Minibinder design against a Planctomycetota HSP90-like ATPase domain

The site posed a two-part chemical problem: an exposed β-strand edge offered backbone hydrogen bonds, while the largely nonpolar surface beside it offered room for side chains to pack. The target was a histidine kinase/HSP90-like ATPase domain-containing protein from Planctomycetota, and the binder was an 81-residue miniprotein. All structures and binding effects here were computed rather than measured, and may be mistaken.

Target sequence: MRREEDGSHLRLEFIAAHAVGRRARTELREFGSQRGMTDRALETLEFVAGELIDNAIDHGGGGGAREVSDAQEGAQVDTHLHVAPDHWVLTVADSGGELDRELQDRMGESDGSAFDPLGERGRGLFLLTTMVDAINVCAREGGRGVMFRVEKVHGAQD

Starting binder: QVLFSPRYDPEEGRLYLTIRGPPPDRSAETIRELVEAIVKANPDGRVPESQIRAYAFFLRLLFGLSPEEEEDVVELFRSLN

Modelled complex:
């Protein structure tokens, strides 16, 4: 995992595997803590980061790999966290989805409950709209990958 | 009220979708309204064919759609083009 820290900014680039994604989520939370985010704001950040990173690994080019040894070659996740005094911004981008989209469809069927009735009804990334102030999304040119950008206002006391 | 604010950036050739507020219902009407907004925001009121599946996949992730529902969204994009 490549880590670059510059003042109130943290960038993590890593192989799209859940083992690495869990470490990245912890790094993001620790950085937020070092920058003075409240425990409540950190809970929100950690949850949102986890959901976006898991999505990038499962659906955006990682093939749901659990370990680095299982990761698809070239599948990367790029995260950027900015902790400002009154808000934070998180960007999560994946490396592409055309091949992984075909694989995700097959894996979704093999999971049997990839569309868990509870998941289908309440588990999509749409729940993030209740936890953050804005979500910006774009499709990458050529149909590969998605970039999510989320913003949340926070204060010293919340 | 949830707000869907598509913005096309001609220099990047990309549509940015900003979503604010509580989740809308997951009705076919709500999904159609979002598809229509995406189509309308693209140049010439058309989504390039090469991008349709990316937008359908995004909506699948956002609404937790099944693969079958994702294909329905693909067909909806095509019908509006």
């Amino acid at each position: 995992m490549r880590r670059e820290e510059d003042g109130s900014h943290l960038r993590l680039e890593f192989i799209a595997a859940h083992a690495v994604g869990r470490r990245a989520r912890t790094e993001l939370r620790e950085f937020g803590s070092q920058r003075g985010m409240t425990d409540r704001a950190l809970e929100t950040l950690e949850f949102v980061a986890g959901e976006l990173i898991d999505n990038a690994i499962d659906h955006g080019g990682g093939g749901g790999a659990r370990e680095v040894s299982d990761a698809q070659e070239g599948a990367q996740v790029d995260t950027h966290l900015h902790v400002a005094p009154d808000h934070w911004v998180l960007t999560v981008a994946d490396s592409g989805g055309e091949l992984d989209r075909e694989l995700q469809d097959r894996m979704g069927e093999s999971d049997g409950s990839a569309f868990d009735p509870l998941g289908e009804r309440g588990r999509g990334l749409f729940l993030l709209t209740t936890m953050v102030d804005a979500i910006n999304v774009c499709a990458r040119e050529g149909g590969r990958g998605v970039m999510f950008r989320v913003e949340k206002v926070h204060g010293a006391q919340d | 009220q949830v707000l869907f604010s598509p913005r096309y950036d001609p220099e990047e050739g990309r549509l940015y979708l900003t979503i604010r507020g509580p989740p809308p219902d997951r009705s076919a009407e709500t999904i159609r309204e979002l598809v229509e907004a995406i189509v309308k925001a693209n140049p010439d009121g058309r989504v390039p064919e090469s991008q349709i599946r990316a937008y359908a996949f995004f909506l699948r992730l956002l609404f937790g759609l099944s693969p079958e529902e994702e294909e329905d969204v693909v067909e909806l994009f095509r019908s509006l083009n």

Initially, the binder's second strand paired through L17 and I19 with target V137 and I135. The following loop lay against target F126, and the binder's second helix reached target H59, V137 and F148. Mutations always refer to the binder, and each candidate was built from and compared with the working design, the best up to that point.

Candidate 1. With L15F and I19E, predicted affinity was lower, and both were dropped. No reliable pose emerged. Binder L15 had only grazed the target, whereas I19 had paired with target I135. A charge beside that nonpolar residue may have been costly, though the bulkier F15 could also have contributed.

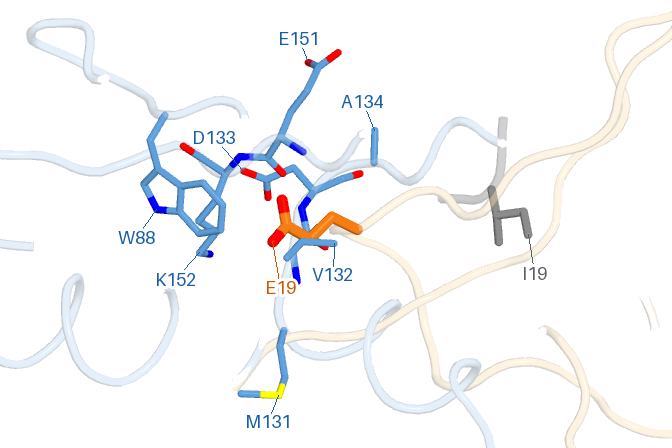
I19E laid onto the earlier pose near target M131, D133, A134 and E151, with the old side chain gray, the new one orange and target residues blue. Here and below, any dashes link polar atoms that lie close in one sampled model; some don't hold up in repeat predictions, and the text doesn't count them.

Candidate 2. R14N and P24K left the ranking about level and were not kept. On the strand, N14 packed against target C138, which arginine had only brushed. In the loop, K24 lost proline's contact with target F126, but binder P22 took up packing there, perhaps compensating.

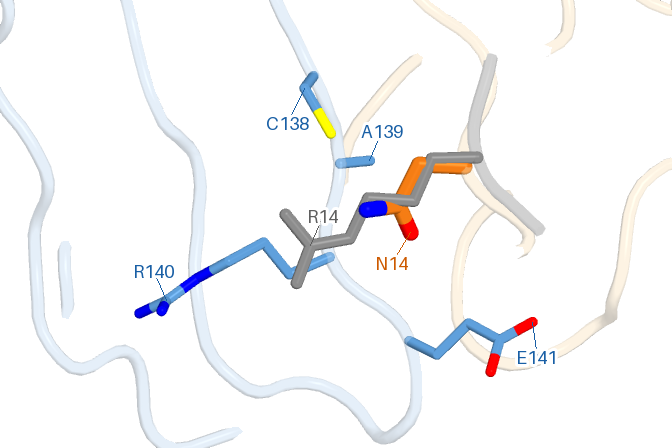
R14N beside target C138, A139, R140 and E141.

Candidate 3. L15I with G21E was computed to be roughly neutral, and the working design stayed. Isoleucine remained as peripheral as leucine. The pose shifted, and E21 lost the loop's backbone hydrogen bond to target T129, suggesting that this bond was dispensable.

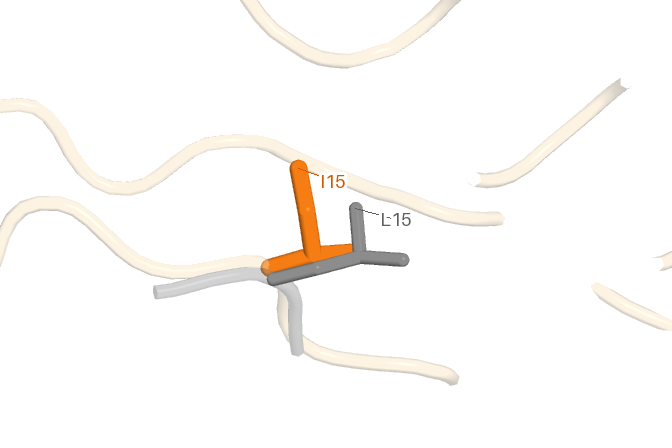
L15I, with no target residue close enough to draw.

Candidate 4. E12D and P24H came out about even in the prediction and were set aside. Neither acid at loop position 12 engaged the target. H24 gave up proline's packing on target F126, while a shifted pose brought binder P22 against target T130.

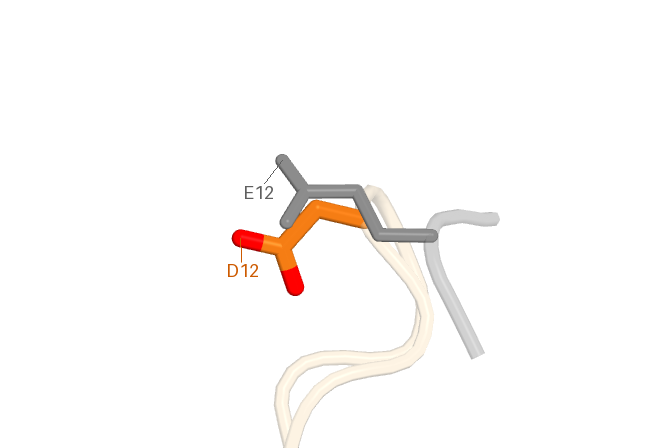
E12D, with no target residue within drawing range.

Candidate 5. Predicted affinity hardly changed with Y16I and E70Y, so neither was retained. On the strand, I16 packed on target N136 instead of C138. In the third helix, Y70 reached the nonpolar target residues L103 and M107, where glutamate had made no contact. Losses elsewhere in the shifted pose may have offset this.

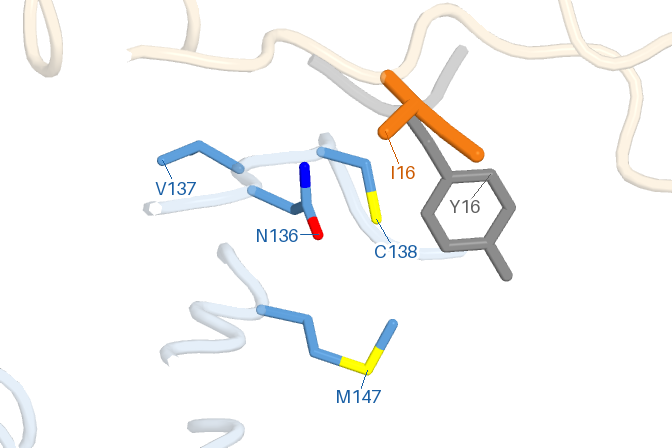
Y16I near target N136, V137, C138 and M147.

Candidate 6. R53Y and R60Q ranked much like the working design and were not adopted. Neither second-helix position held a steady target contact before or after. The pose moved, but removing these positive charges brought no apparent benefit.

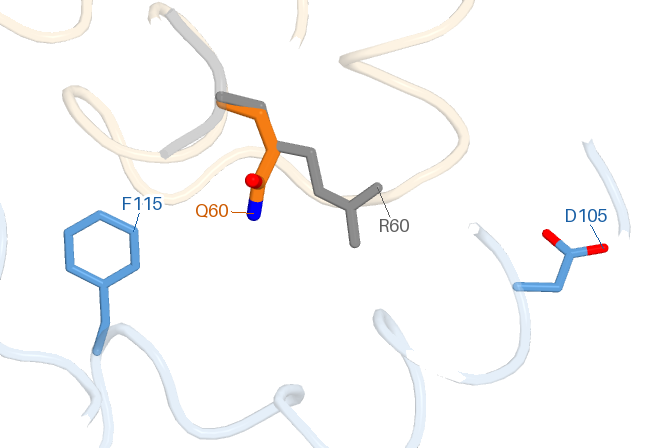
R60Q with target D105 and F115.

Candidate 7. The pair P23W and L62V was computed to be unfavorable and was discarded. Its pose was uncertain. Binder P23 and L62 had both packed on target F126, and L62 had also bonded to its backbone. A large indole might have crowded this spot, or valine's β-branching might have disturbed the helix end.

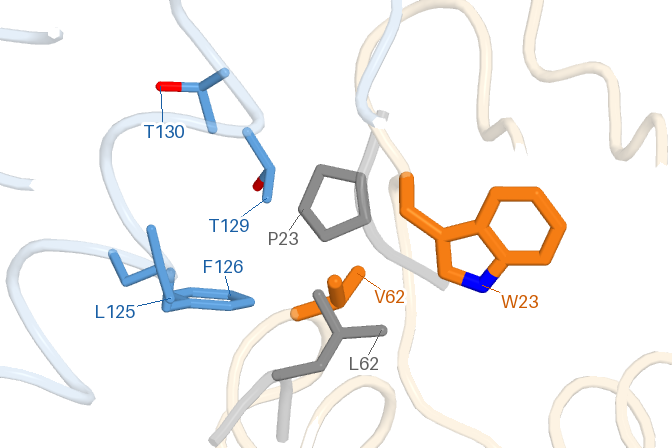
P23W and L62V around target L125, F126, T129 and T130.

Candidate 8. P23K, F57T and E70N together made little difference to the ranking and were left behind. Binder K23 kept contact with target F126 but not T130, T57 traded target H59 for V146, and position 70 remained free. The shifted pose lost backbone pairing with target I135 and V137, so the contacts did not explain the level result.

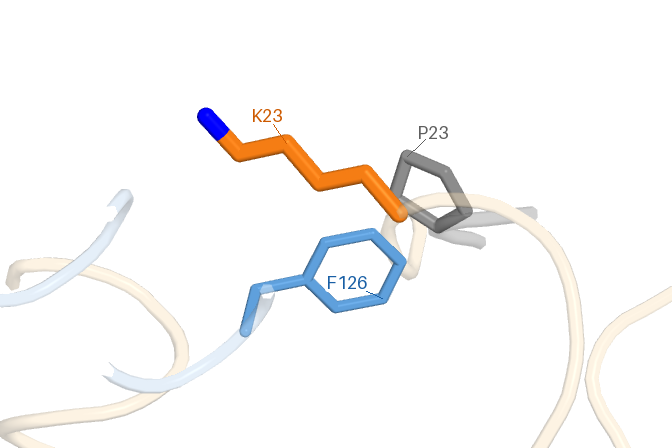
P23K beside target F126, with the old binder laid onto the new pose.

Candidate 9. Y16H, V39I and F57Y ranked higher and became part of the working design. Binder H16 kept the packing on target C138 and added a hydrogen bond to N136. Binder Y57 still packed on target H59, now also bonding to its backbone and touching V146. First-helix position 39 stayed outside the interface. Rings that could both pack and hydrogen-bond plausibly suited this mixed surface, although neither was tested alone.

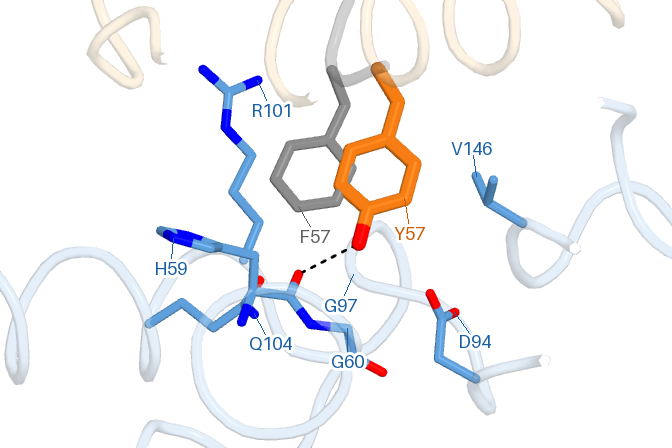
F57Y among target H59, G60, D94, G97 and V146.

Candidate 10. Predicted affinity rose with L15G and P67L, and both were carried forward. Glycine, like leucine, only skimmed the target strand. In the third helix, L67 packed against target Q104, which proline had not reached. That added surface may have helped, but its effect could not be separated from the glycine's.

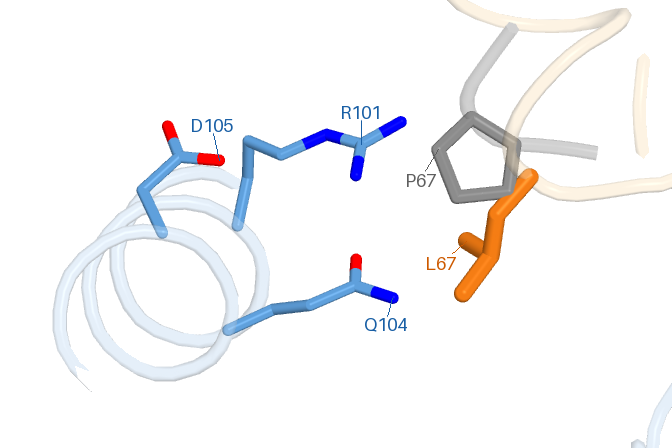
P67L near target R101, Q104 and D105.

Candidate 11. L17V and E33R came out ahead in the prediction and were kept. Binder V17 preserved the backbone pairing with target V137, and first-helix position 33 touched the target in neither form. The contacts offered no explanation, though valine's preference for β-strands might have steadied the paired edge.

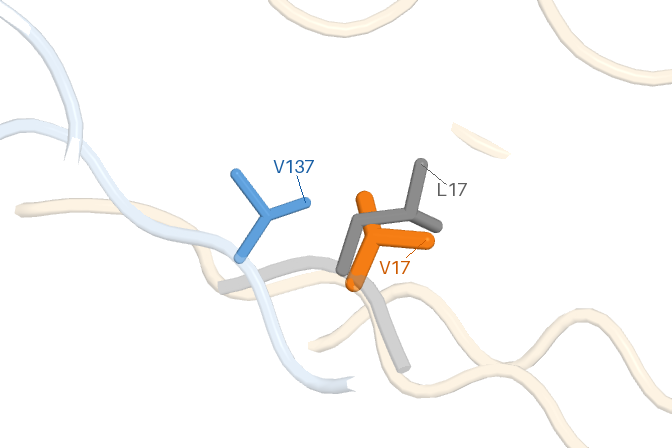
L17V opposite target V137.

Candidate 12. P23M with S66R ranked lower, leaving the working design unchanged. Binder R66 kept serine's contacts with target G119 and E120 and added R121, a like charge. M23 retained target F126 but lost L127 and T130, while binder F4 and I19 also came away from F126. Looser packing there may have mattered, although lysine at 23 had been tolerated earlier.

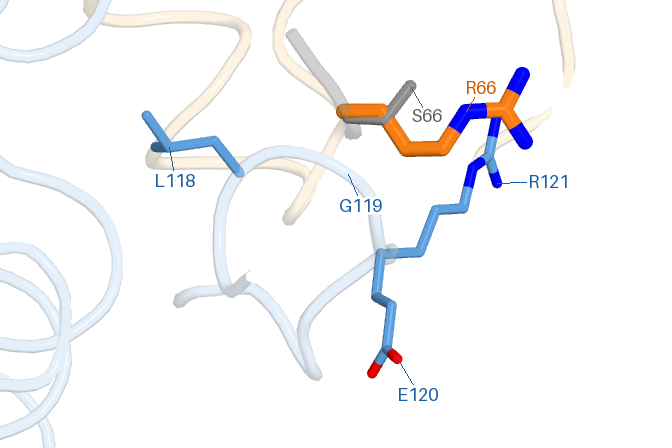
S66R alongside target L118, G119, E120 and R121.

Candidate 13. R14P, H16Y and L67P fell far behind in the prediction and were rejected. No dependable pose was found. Binder R14 had by then been hydrogen-bonding to the backbone of target A139, H16 to target N136, and L67 had packed on target Q104 and L118. Two mutations reversed earlier changes, and the other put proline, which lacks a backbone NH, into the strand. Any could have contributed.

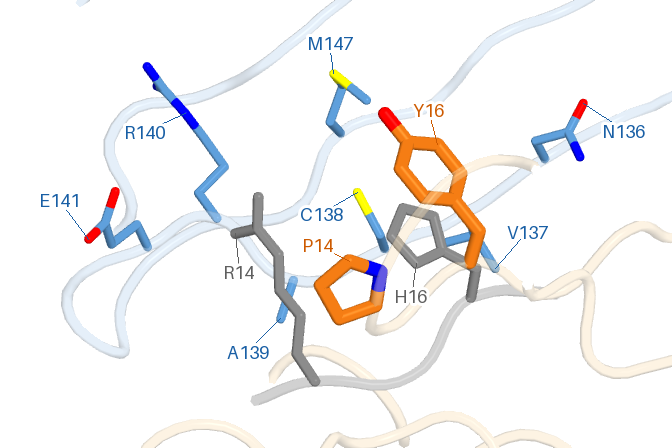
H16Y and R14P along target N136, C138, A139 and R140.

Candidate 14. L34D, Y57F and L61R were computed to be strongly unfavorable, and none was retained. The pose could not be placed with confidence. Binder L34 had packed on target F126, and L61 on target H59 and F148, so charges replaced nonpolar groups at aromatic contacts, a likely penalty. F57 also lacked the hydroxyl of Y57, which in the working design hydrogen-bonded to target D94 and the G97 backbone.

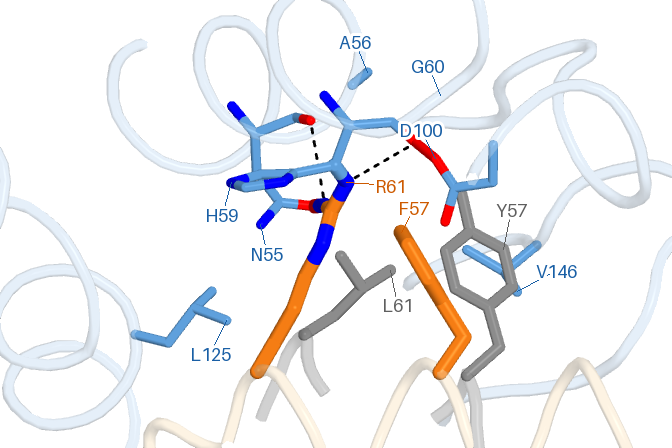
L61R and Y57F near target N55, H59, L125 and V146.

Candidate 15. Predicted affinity was much lower with P24R and L61Y, which were dropped. Binder R24 left target F126. Y61 packed on target N55, L125 and F148, but lost leucine's contact with H59 and its backbone bond to L125 as the pose shifted. Because other replacements at 24 had been tolerated, the larger ring at 61 seemed the likelier cause.

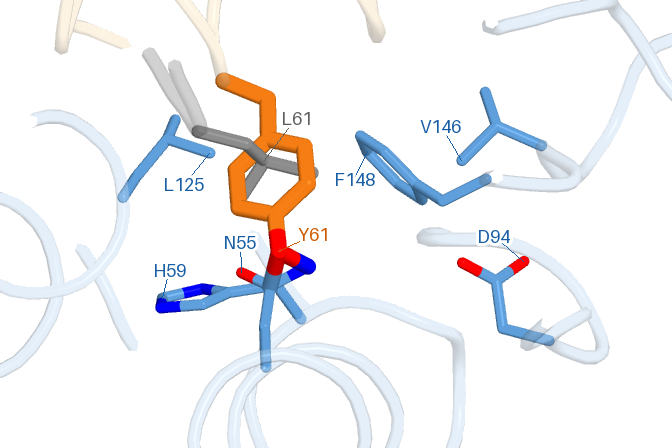
L61Y among target N55, H59, L125 and F148.

Candidate 16. T18F and Y57I ranked far lower and went no further. There was no trustworthy pose to inspect. Phenylalanine could not reproduce the threonine hydroxyl's bond to target N136, and isoleucine lacked the ring and hydroxyl that Y57 had placed near target V146 and D94. Threonine at 57 had been tolerated in an earlier background, so the blame remained uncertain.

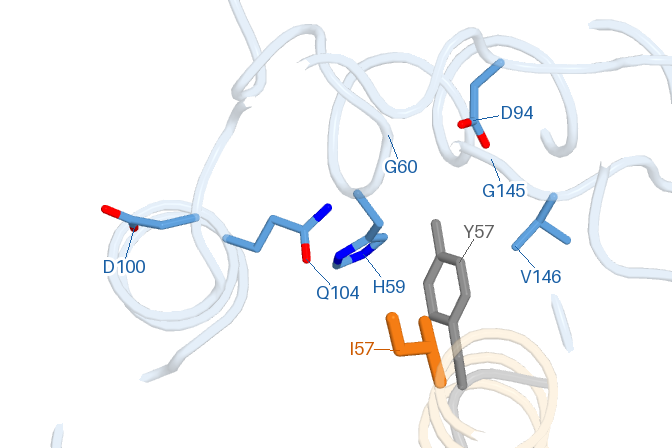
Y57I near target H59, D94, G145 and V146.

Candidate 17. I19L with Y55F was computed to be favorable and entered the working design. Binder L19 kept the backbone pairing with target I135 but shed isoleucine's packing on F126, T129 and I135. In the shifted pose, second-helix F55 packed on target V137, where tyrosine had made no steady contact. Losing the hydroxyl may have let the ring settle against this nonpolar residue.

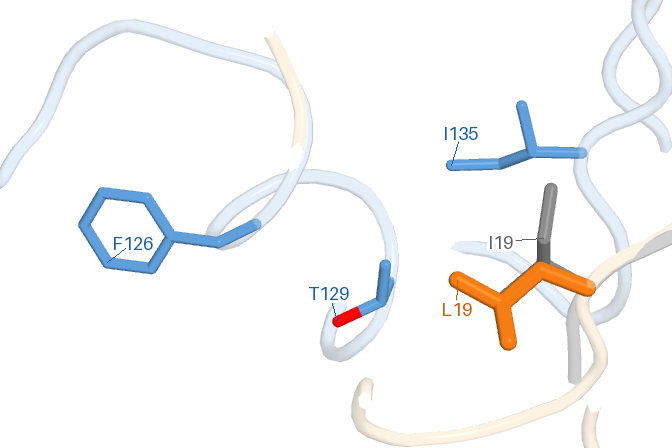
I19L beside target F126, T129 and I135.

Candidate 18. S50P and Q51D ranked higher and were both adopted. Contacts were unchanged and did not account for the gain: binder position 50 still packed on target G143, and 51 still grazed target A139. Proline and aspartate often suit the start of a helix, so they may have stabilized the binder's second helix.

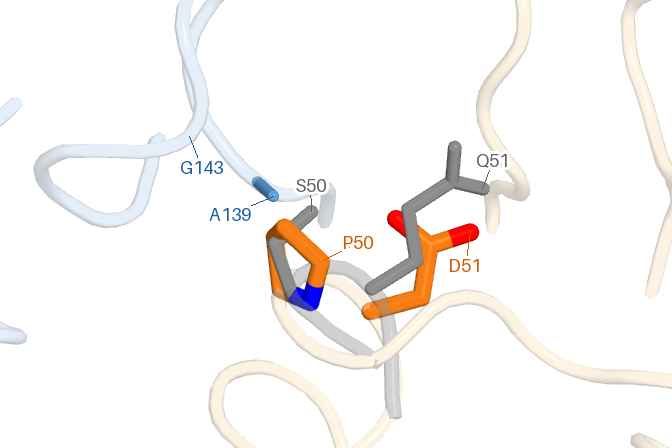
S50P and Q51D near target A139 and G143.

Candidate 19. G15N, A54V and E68M gave a much lower predicted affinity and were discarded. Binder N15 remained marginal, and third-helix position 68 stayed clear of the target. V54 added target C138 to alanine's contacts with A139 and V146, while binder L61 lost target N55. Valine may have been too bulky for this close approach, though the mutations were not separated.

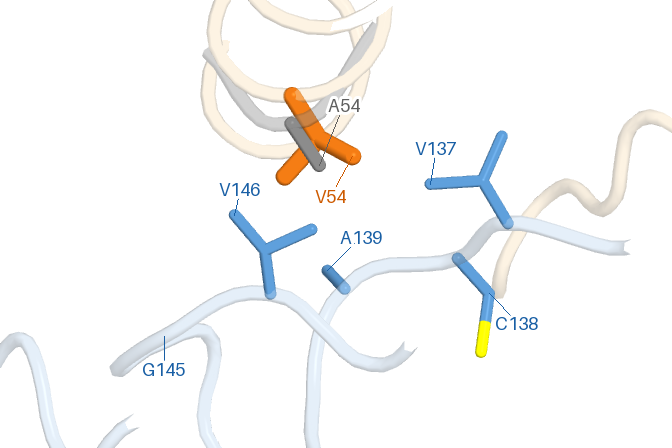
A54V against target C138, A139 and V146.

The best design overall was candidate 18, which ranked far above the start and had a confidently predicted interface. It carried L15G, Y16H, L17V, I19L, E33R, V39I, S50P, Q51D, Y55F, F57Y and P67L.

Final binder: QVLFSPRYDPEEGRGHVTLRGPPPDRSAETIRRLVEAIIKANPDGRVPEPDIRAFAYFLRLLFGLSLEEEEDVVELFRSLN

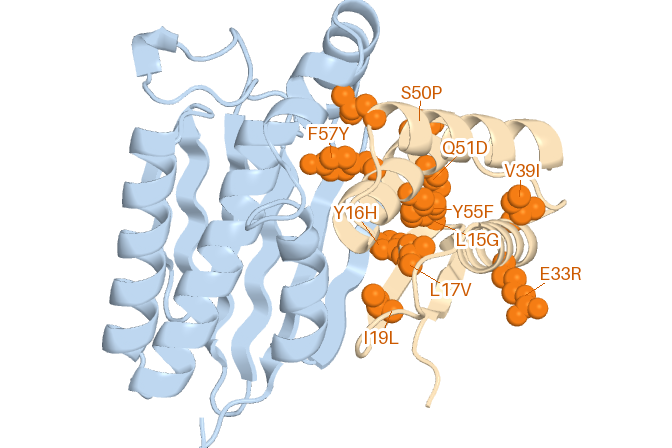
The final complex, with the target pale blue, the binder pale orange and side chains differing from the start as orange spheres.

The predictions favored a binder strand with nonpolar V17 and L19 pairing with target V137 and I135. Alongside them, polar H16 and T18 hydrogen-bonded to target N136, and R14 to the A139 backbone. In the following loop, compact P23 covered target F126 and T129.

On the binder's second helix, the favored arrangement was P50 against target G143, a small A54 against A139 and V146, and phenylalanines at 55 and 58 against V137. Binder Y57 and L61 met target H59, with Y57 also reaching V146 and F148, and L61 reaching N55 and L125.

Since mutations always came in groups, the warnings were tentative. The predictions disfavored candidates with charges at binder positions 19, 34 or 61, added bulk at 18, 54 or 61, proline at 14, or tryptophan or methionine at 23. Once Y57 was in place, candidates replacing it also fell behind.